# Side-chain substitutions in a minibinder against HypA

The binder covered a surface of the hydrogenase maturation factor HypA, from an Actinomycetes bacterium, formed by the N-terminal helix and a neighboring strand near the C-terminus. The starting design was a 63-residue minibinder with three strands. All structures and outcomes below came from computational prediction, and none was measured experimentally.

Target sequence: MHEYSITCSIIKILNDLIKKHKIKKIKKINFDISPLAHIEPQSIEFYYDFLTKSSKVLKDASLKFRKDKIKIECSICGKSFKSENIVSNCVYCSGNKLRIINSDDIKIMSIET

Starting binder sequence: DELVPVLEATVIVKKLKDGSKKFTIRLRRRIVTKKEAKRLQKEAEKQRKNANEGAYTFYLPLN

A model of the two together, with the target as the first chain:
Amino acid sequence: MHEYSITCSIIKILNDLIKKHKIKKIKKINFDISPLAHIEPQSIEFYYDFLTKSSKVLKDASLKFRKDKIKIECSICGKSFKSENIVSNCVYCSGNKLRIINSDDIKIMSIET
Amino acid sequence: DELVPVLEATVIVKKLKDGSKKFTIRLRRRIVTKKEAKRLQKEAEKQRKNANEGAYTFYLPLN
């Protein structure tokens, strides 16, 4: 999944929101990006600016990016926990049979209008 | 059946006390059959027609 395609999808969703909720201006968009996603924030910002320069509503919005947490399940003890990084061992039993429970690749936490 | 990637977008809209709205959008890549992709898109469109202000879903193609 390339940043251009992701950015196009985000803009399509934003345009739907603008139309449905009659939004006049988007000032700030707060993103959470999974550390496991191969997504570079600078590329998202570049494509956003390129694709929205003709849009009065979307132009010049401030894009903020934060690193999301990973949800991990241990197959040995069955417990789950969240981590900022990939880890080798369970925080409860120290076991090494971990799997990542599906999480969002990228999330918009909030839009300021 | 052929497997295709889709982008699942879940939109959550919350009305705040001051009358403004908070939007949260979750994007998740899914790999599904073409048949399932069409079914999900149709179900999501029907749900959006009947949805209140809470939550709704898009399925967008990834090529």

Initially, the binder's second strand paired with the target strand around I106 and I108, while its first and third strands lay against the helix. Each variant was made from, and compared with, the baseline, meaning the best design up to that point. Substituted positions always refer to the binder.

## 1. Position 6

The substitution of V to I at position 6, in the first strand, gave a predicted loss and was not kept. Neither side chain touched the target consistently, so the contacts did not explain the result.

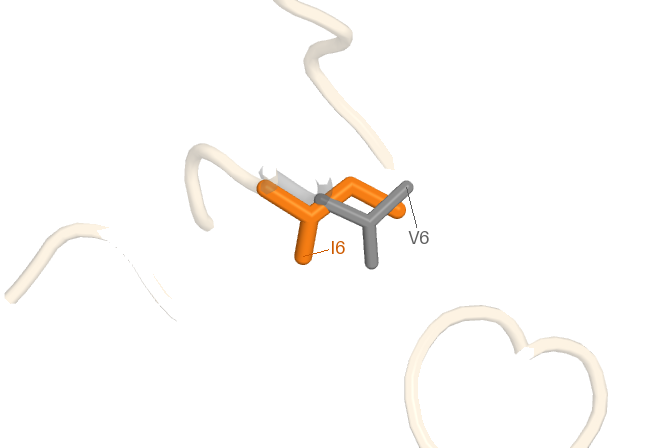
V to I at position 6, with no target residue near enough to draw; close-ups show the old side chain in gray, the new in orange and target residues in blue. Here and below, any dashes link polar atoms that lie close in one sampled model; the text goes by what most predictions agree on, which may be fewer bonds.

## 2. Position 27

With L to R at position 27, in the second strand, the modelled interface deteriorated. Leucine had rested against target I10 and I106, with backbone hydrogen bonds to D105 and I106. Arginine gave these up, hydrogen-bonding to target S9 and lying against I13 instead. A charged group probably suited the space between the isoleucines poorly, and leucine was retained.

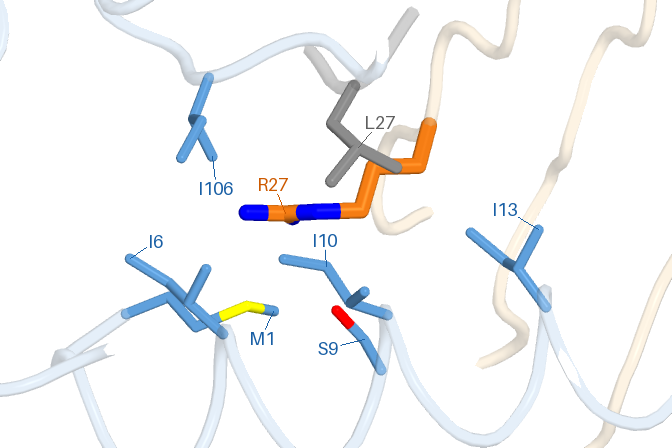
L to R at position 27, with target S9, I10, I13 and I106.

## 3. Positions 7, 26 and 27

This variant combined L to I at position 7, R to G at position 26 and L to E at position 27, and was predicted to bind worse. The pose shifted. The new isoleucine met target I13, glycine forfeited the salt bridge to target D104, and glutamate left target I10 and I106 for K107 and the backbone of I108. The strand pairing appeared to have slipped, though no single substitution could be blamed. None was kept.

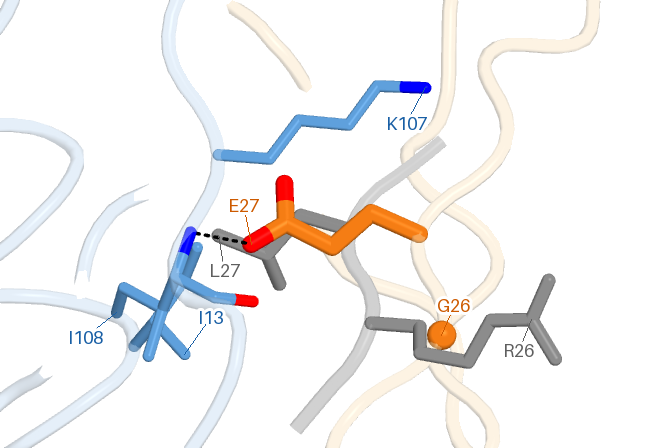
L to E at position 27 and R to G at position 26, with the old binder laid onto the new pose beside target I13, K107 and I108.

## 4. Position 27

L to N at position 27 produced a large predicted loss and was discarded. Asparagine hydrogen-bonded to the backbone of target I106 but lacked leucine's packing against I10 and I106. Even an uncharged polar group thus seemed a poor replacement for hydrocarbon here.

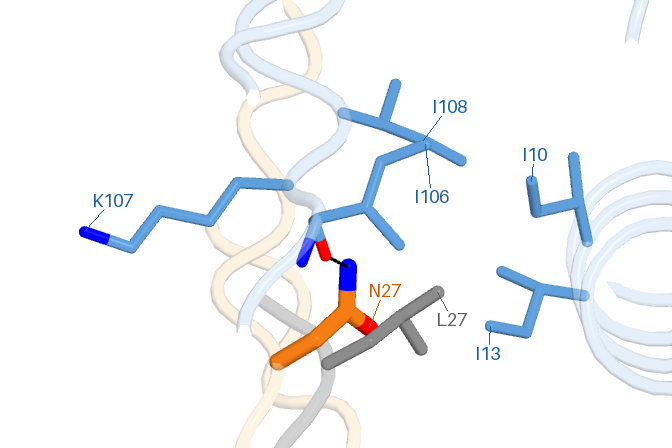
L to N at position 27, with target I10, I106 and I108.

## 5. Position 29

Predicted affinity was much lower after R to W at position 29, in the second strand. Arginine had only grazed target D105, whereas tryptophan packed against I6, D105 and I106; binder R26 meanwhile lost its packing with target D104. The added contact may not have repaid the removal of a positive charge beside two aspartates. Arginine stayed.

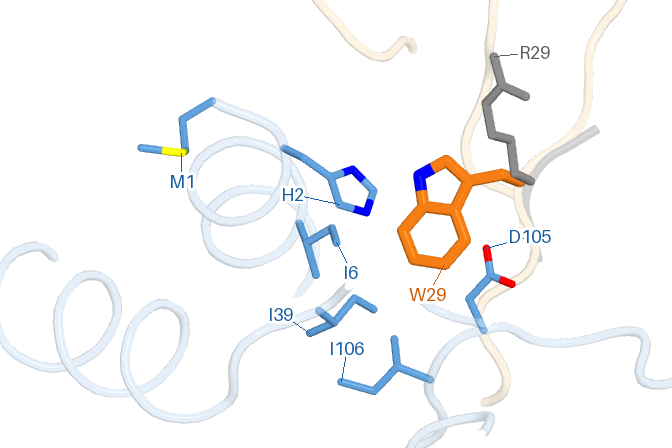
R to W at position 29, with target I6, D105 and I106.

## 6. Positions 27, 51 and 61

With L to M at position 27, A to D at position 51 and P to Y at position 61, the modelled interface improved greatly. Methionine preserved the packing against target I10 and I106 and also reached I108, plausibly because its unbranched chain is long and flexible. The aspartate, in a loop, and the tyrosine, in the third strand, made only glancing contact with target K20 and S9, respectively, where their predecessors had made no steady contact.

Elsewhere, binder Y56 gained packing against target L17 and a hydrogen bond to H21, and binder L62 settled against target I6. The credit could not be divided among the substitutions, and all three passed into the new baseline.

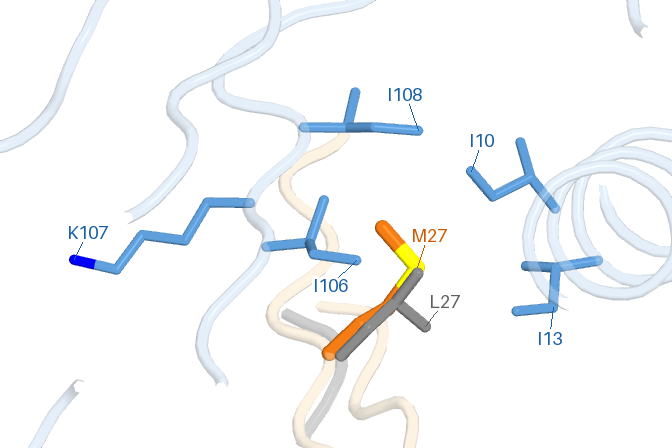
L to M at position 27, with target I10, I106 and I108.

## 7. Positions 25, 58 and 62

Together, I to Q at position 25, F to M at position 58 and L to R at position 62 were computed to be highly unfavorable. The binder could no longer be placed reliably. The original residues had covered target I108, I13 and D16, and S5 and I6, respectively, so the loss of several nonpolar supports at once was a likely cause. The baseline stood.

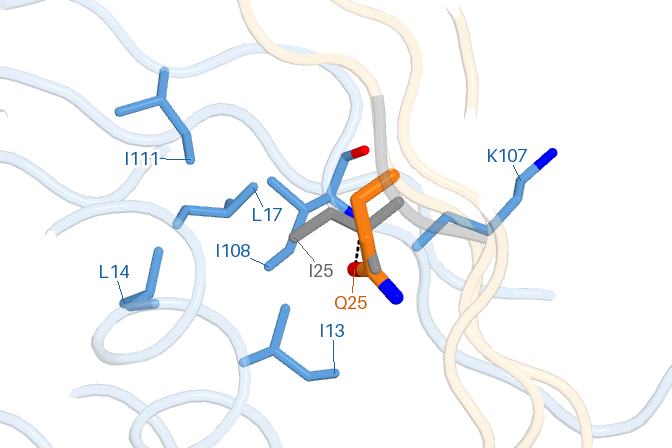
I to Q at position 25, with target I13, L17, I108 and I111.

## 8. Position 27

M to V at position 27 was predicted to bind much worse and was dropped. Valine maintained backbone pairing and touched target I106, but reached neither I10 nor I108. Hydrophobicity alone was apparently insufficient without the length to span the site.

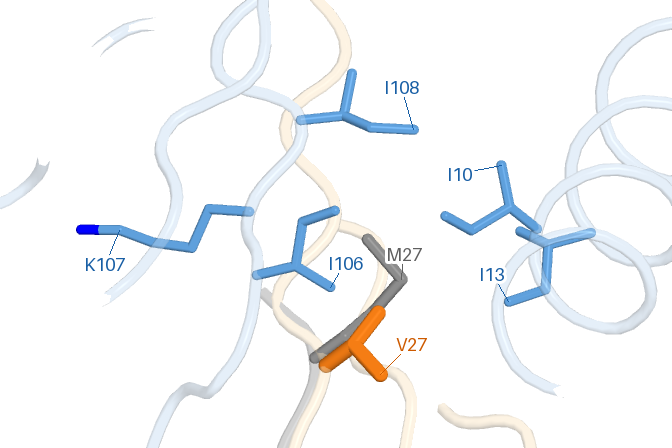
M to V at position 27, with target I10, I106 and I108.

## 9. Positions 23, 27 and 58

A large predicted loss followed F to M at position 23, M to R at position 27 and F to I at position 58. No dependable pose emerged. Binder F23, in the second strand, had filled a patch formed by target L17, H21, I23 and I111. Removing two aromatic rings while placing a charge among isoleucines probably disrupted too much packing, and the variant was set aside.

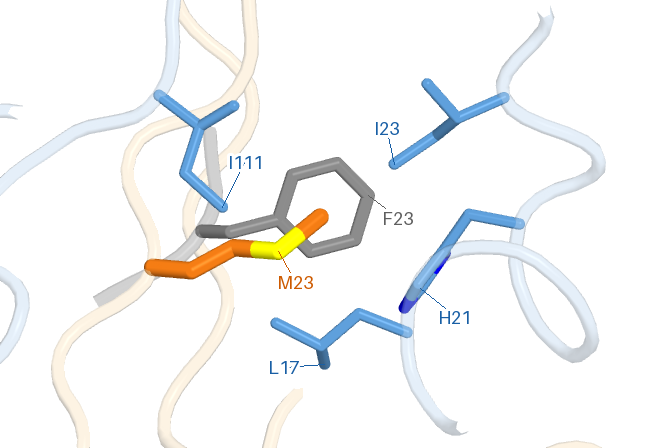
F to M at position 23, with target L17, H21, I23 and I111.

## 10. Positions 23, 58 and 62

The modelled interface deteriorated with F to I at position 23, F to Y at position 58 and L to H at position 62. Isoleucine merely brushed the patch that phenylalanine had filled, and histidine kept target S5 but lost I6. Tyrosine preserved the contacts with target I13 and D16, which suggested that the other two substitutions were more costly. None was adopted.

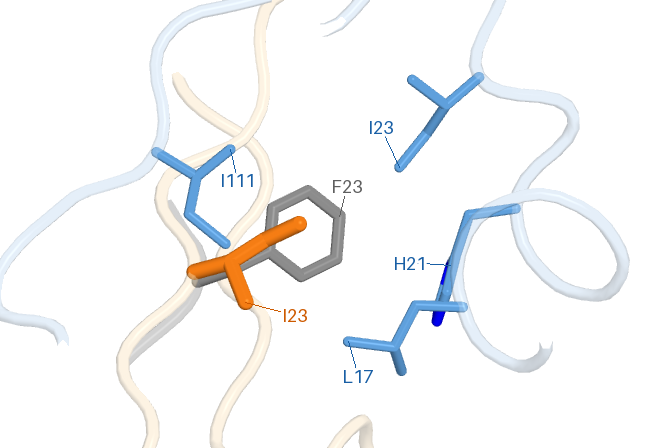
F to I at position 23, with target L17, H21, I23 and I111.

## 11. Positions 28, 29 and 56

R to N at position 28, R to Y at position 29 and Y to F at position 56 lowered predicted affinity, leaving the baseline in place. Asparagine added hydrogen bonds to target D104 and D105, and the new tyrosine moved from arginine's contact with D104 to target H2, I6 and D105. Phenylalanine, lacking a hydroxyl, lost the hydrogen bond to target H21 and loosened against L17 and K20. That loss, or the removal of two positive charges near the aspartates, may have outweighed the new contacts.

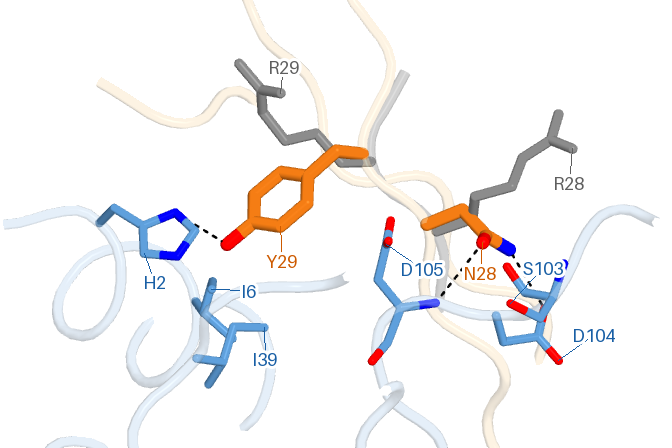
R to Y at position 29 and R to N at position 28, with target H2, I6, D104 and D105.

## 12. Position 9

A to E at position 9, in the first strand, was computed to be strongly unfavorable and was not retained. Alanine had lightly touched target I13; with glutamate, the binder's placement became uncertain. A larger, charged side chain presumably could not be accommodated against this nonpolar part of the helix.

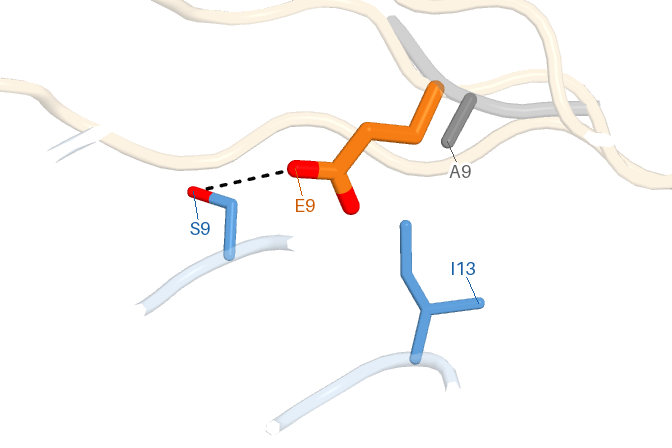
A to E at position 9, with target S9 and I13.

## 13. Positions 6, 27 and 58

The variant carrying V to L at position 6, M to I at position 27 and F to I at position 58 showed a large predicted loss. Position 6 remained out of contact. Isoleucine at 27 touched target I13 and I106 but not I10 or I108, while isoleucine at 58 kept target D16 and lost I13. Both branched replacements seemed to cover less of the hydrophobic surface, and the baseline was unchanged.

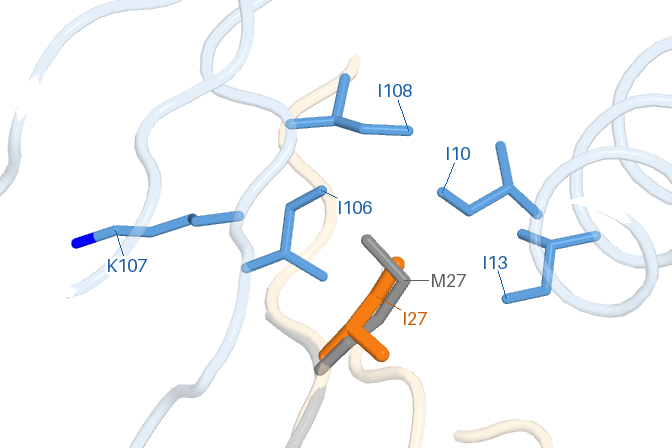
M to I at position 27, with target I10, I13, I106 and I108.

## 14. Positions 13, 24 and 27

Predicted affinity fell sharply with V to L at position 13, T to L at position 24 and M to L at position 27. Position 13 still touched target H21, but position 24 traded a hydrogen bond to the backbone of target M109 for packing, and position 27 no longer reached target I108. Binder Y56 also lost its hydrogen bond to target H21. Any of these could have contributed, and the set was rejected.

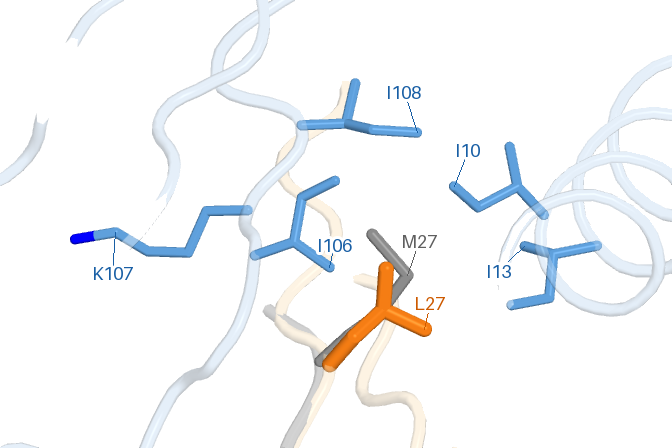
M to L at position 27, with target I10, I106 and I108.

## 15. Position 27

On its own, M to I at position 27 made the modelled interface deteriorate greatly. Isoleucine held target I10 and I106 and the backbone pairing, but missed I108, and binder L62 came away from target S5 and I6. As with valine, the result suggested that methionine's reach mattered, although branching close to the backbone may also have hindered the fit. Methionine remained.

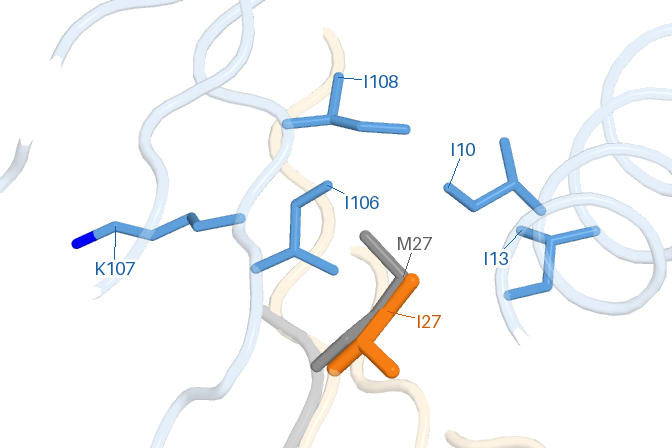
M to I at position 27, with target I10, I106 and I108.

## 16. Positions 7, 23 and 28

The combination of L to E at position 7, F to L at position 23 and R to K at position 28 was predicted to bind far worse. It yielded no trustworthy pose and was abandoned. Binder L7 and R28 had only skimmed the target, making the loss of phenylalanine's broad contact a plausible cause, though a new charge near the target helix could also have been responsible.

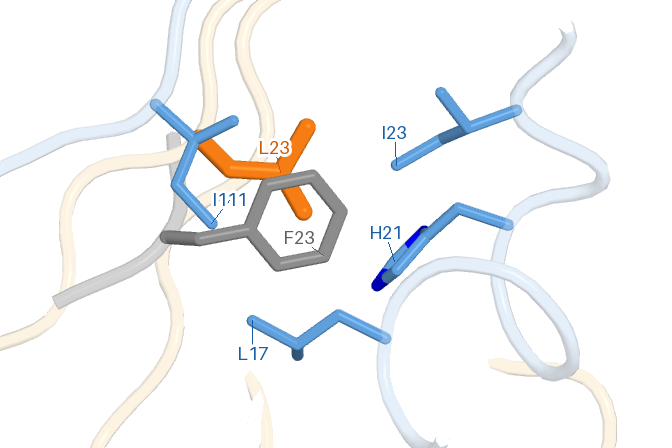
F to L at position 23, with target L17, H21, I23 and I111.

## 17. Positions 26, 48 and 60

R to A at position 26, R to Q at position 48 and L to M at position 60 brought a large predicted loss. Alanine packed against target K107, and glutamine, in the binder's first helix, hydrogen-bonded to target K20; both arginines had made only faint contact. Methionine kept target I13 but exchanged S9 for K12. Binder M27 lost its backbone bond to target I106, so weakened strand pairing may have offset the gains. Nothing was carried forward.

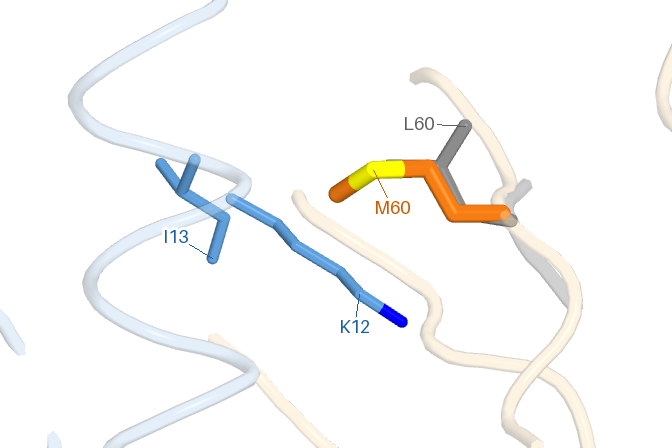
L to M at position 60, with the old binder laid onto the new pose beside target K12 and I13.

## 18. Position 58

Taken alone, F to I at position 58 was computed to be very unfavorable, and phenylalanine was kept. Isoleucine retained target D16 but lost I13, while binder Y56 left target L17 and binder L62 left target S5 and I6. The aromatic ring probably helped seat the whole third strand along the helix.

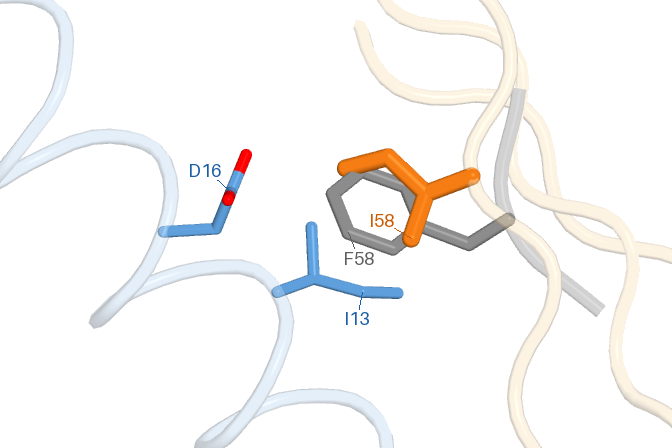
F to I at position 58, with target I13 and D16.

## 19. Position 5

P to L at position 5, in the first strand, gave a predicted gain and entered the baseline. Neither residue contacted the target steadily, and binder Y56 lost its packing against target K20, so the contacts offered no explanation. Replacing proline, which lacks a backbone NH, may have favored the strand's own structure.

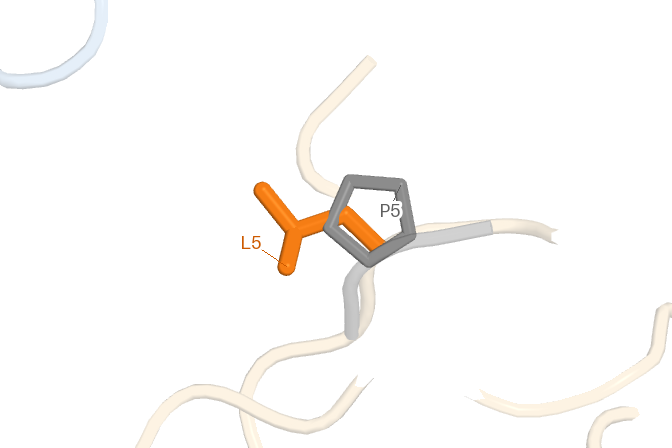
P to L at position 5, with no target residue near enough to draw.

## What the predictions favored against HypA

Variant 19 was the best overall, with a confidently modelled interface and much higher predicted affinity than the start. It carried P to L at position 5, L to M at position 27, A to D at position 51 and P to Y at position 61.

Final binder sequence: DELVLVLEATVIVKKLKDGSKKFTIRMRRRIVTKKEAKRLQKEAEKQRKNDNEGAYTFYLYLN

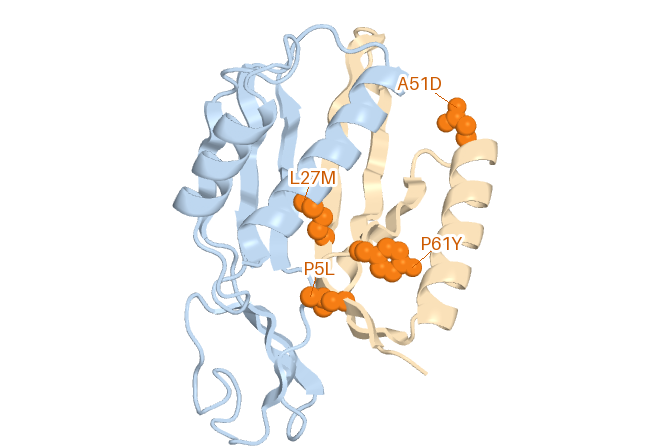
The final complex, with the target in pale blue, the binder in pale orange and side chains that differ from the start as orange spheres.

The predictions favored a binder that paired with the target strand through positions 25 and 27 and covered the hydrophobic surface between that strand and the helix. Position 27 was best served by methionine, long and nonpolar enough to span target I10, I106 and I108. Position 58 favored an aromatic ring over target I13 and D16. Phenylalanine also appeared preferable at position 23, against target L17, H21 and I23, although it was only ever replaced in combination. Binder I25, L60 and L62 supplied further aliphatic packing.

Polar contacts bordered this core in the final model: binder Y56 hydrogen-bonded to target H21, binder T24 to the backbone of target M109, and binder R26 and R29 formed salt bridges with target D104 and D105. The predictions argued against polar, charged or short branched residues at position 27, isoleucine at 58, glutamate at 9 and tryptophan at 29.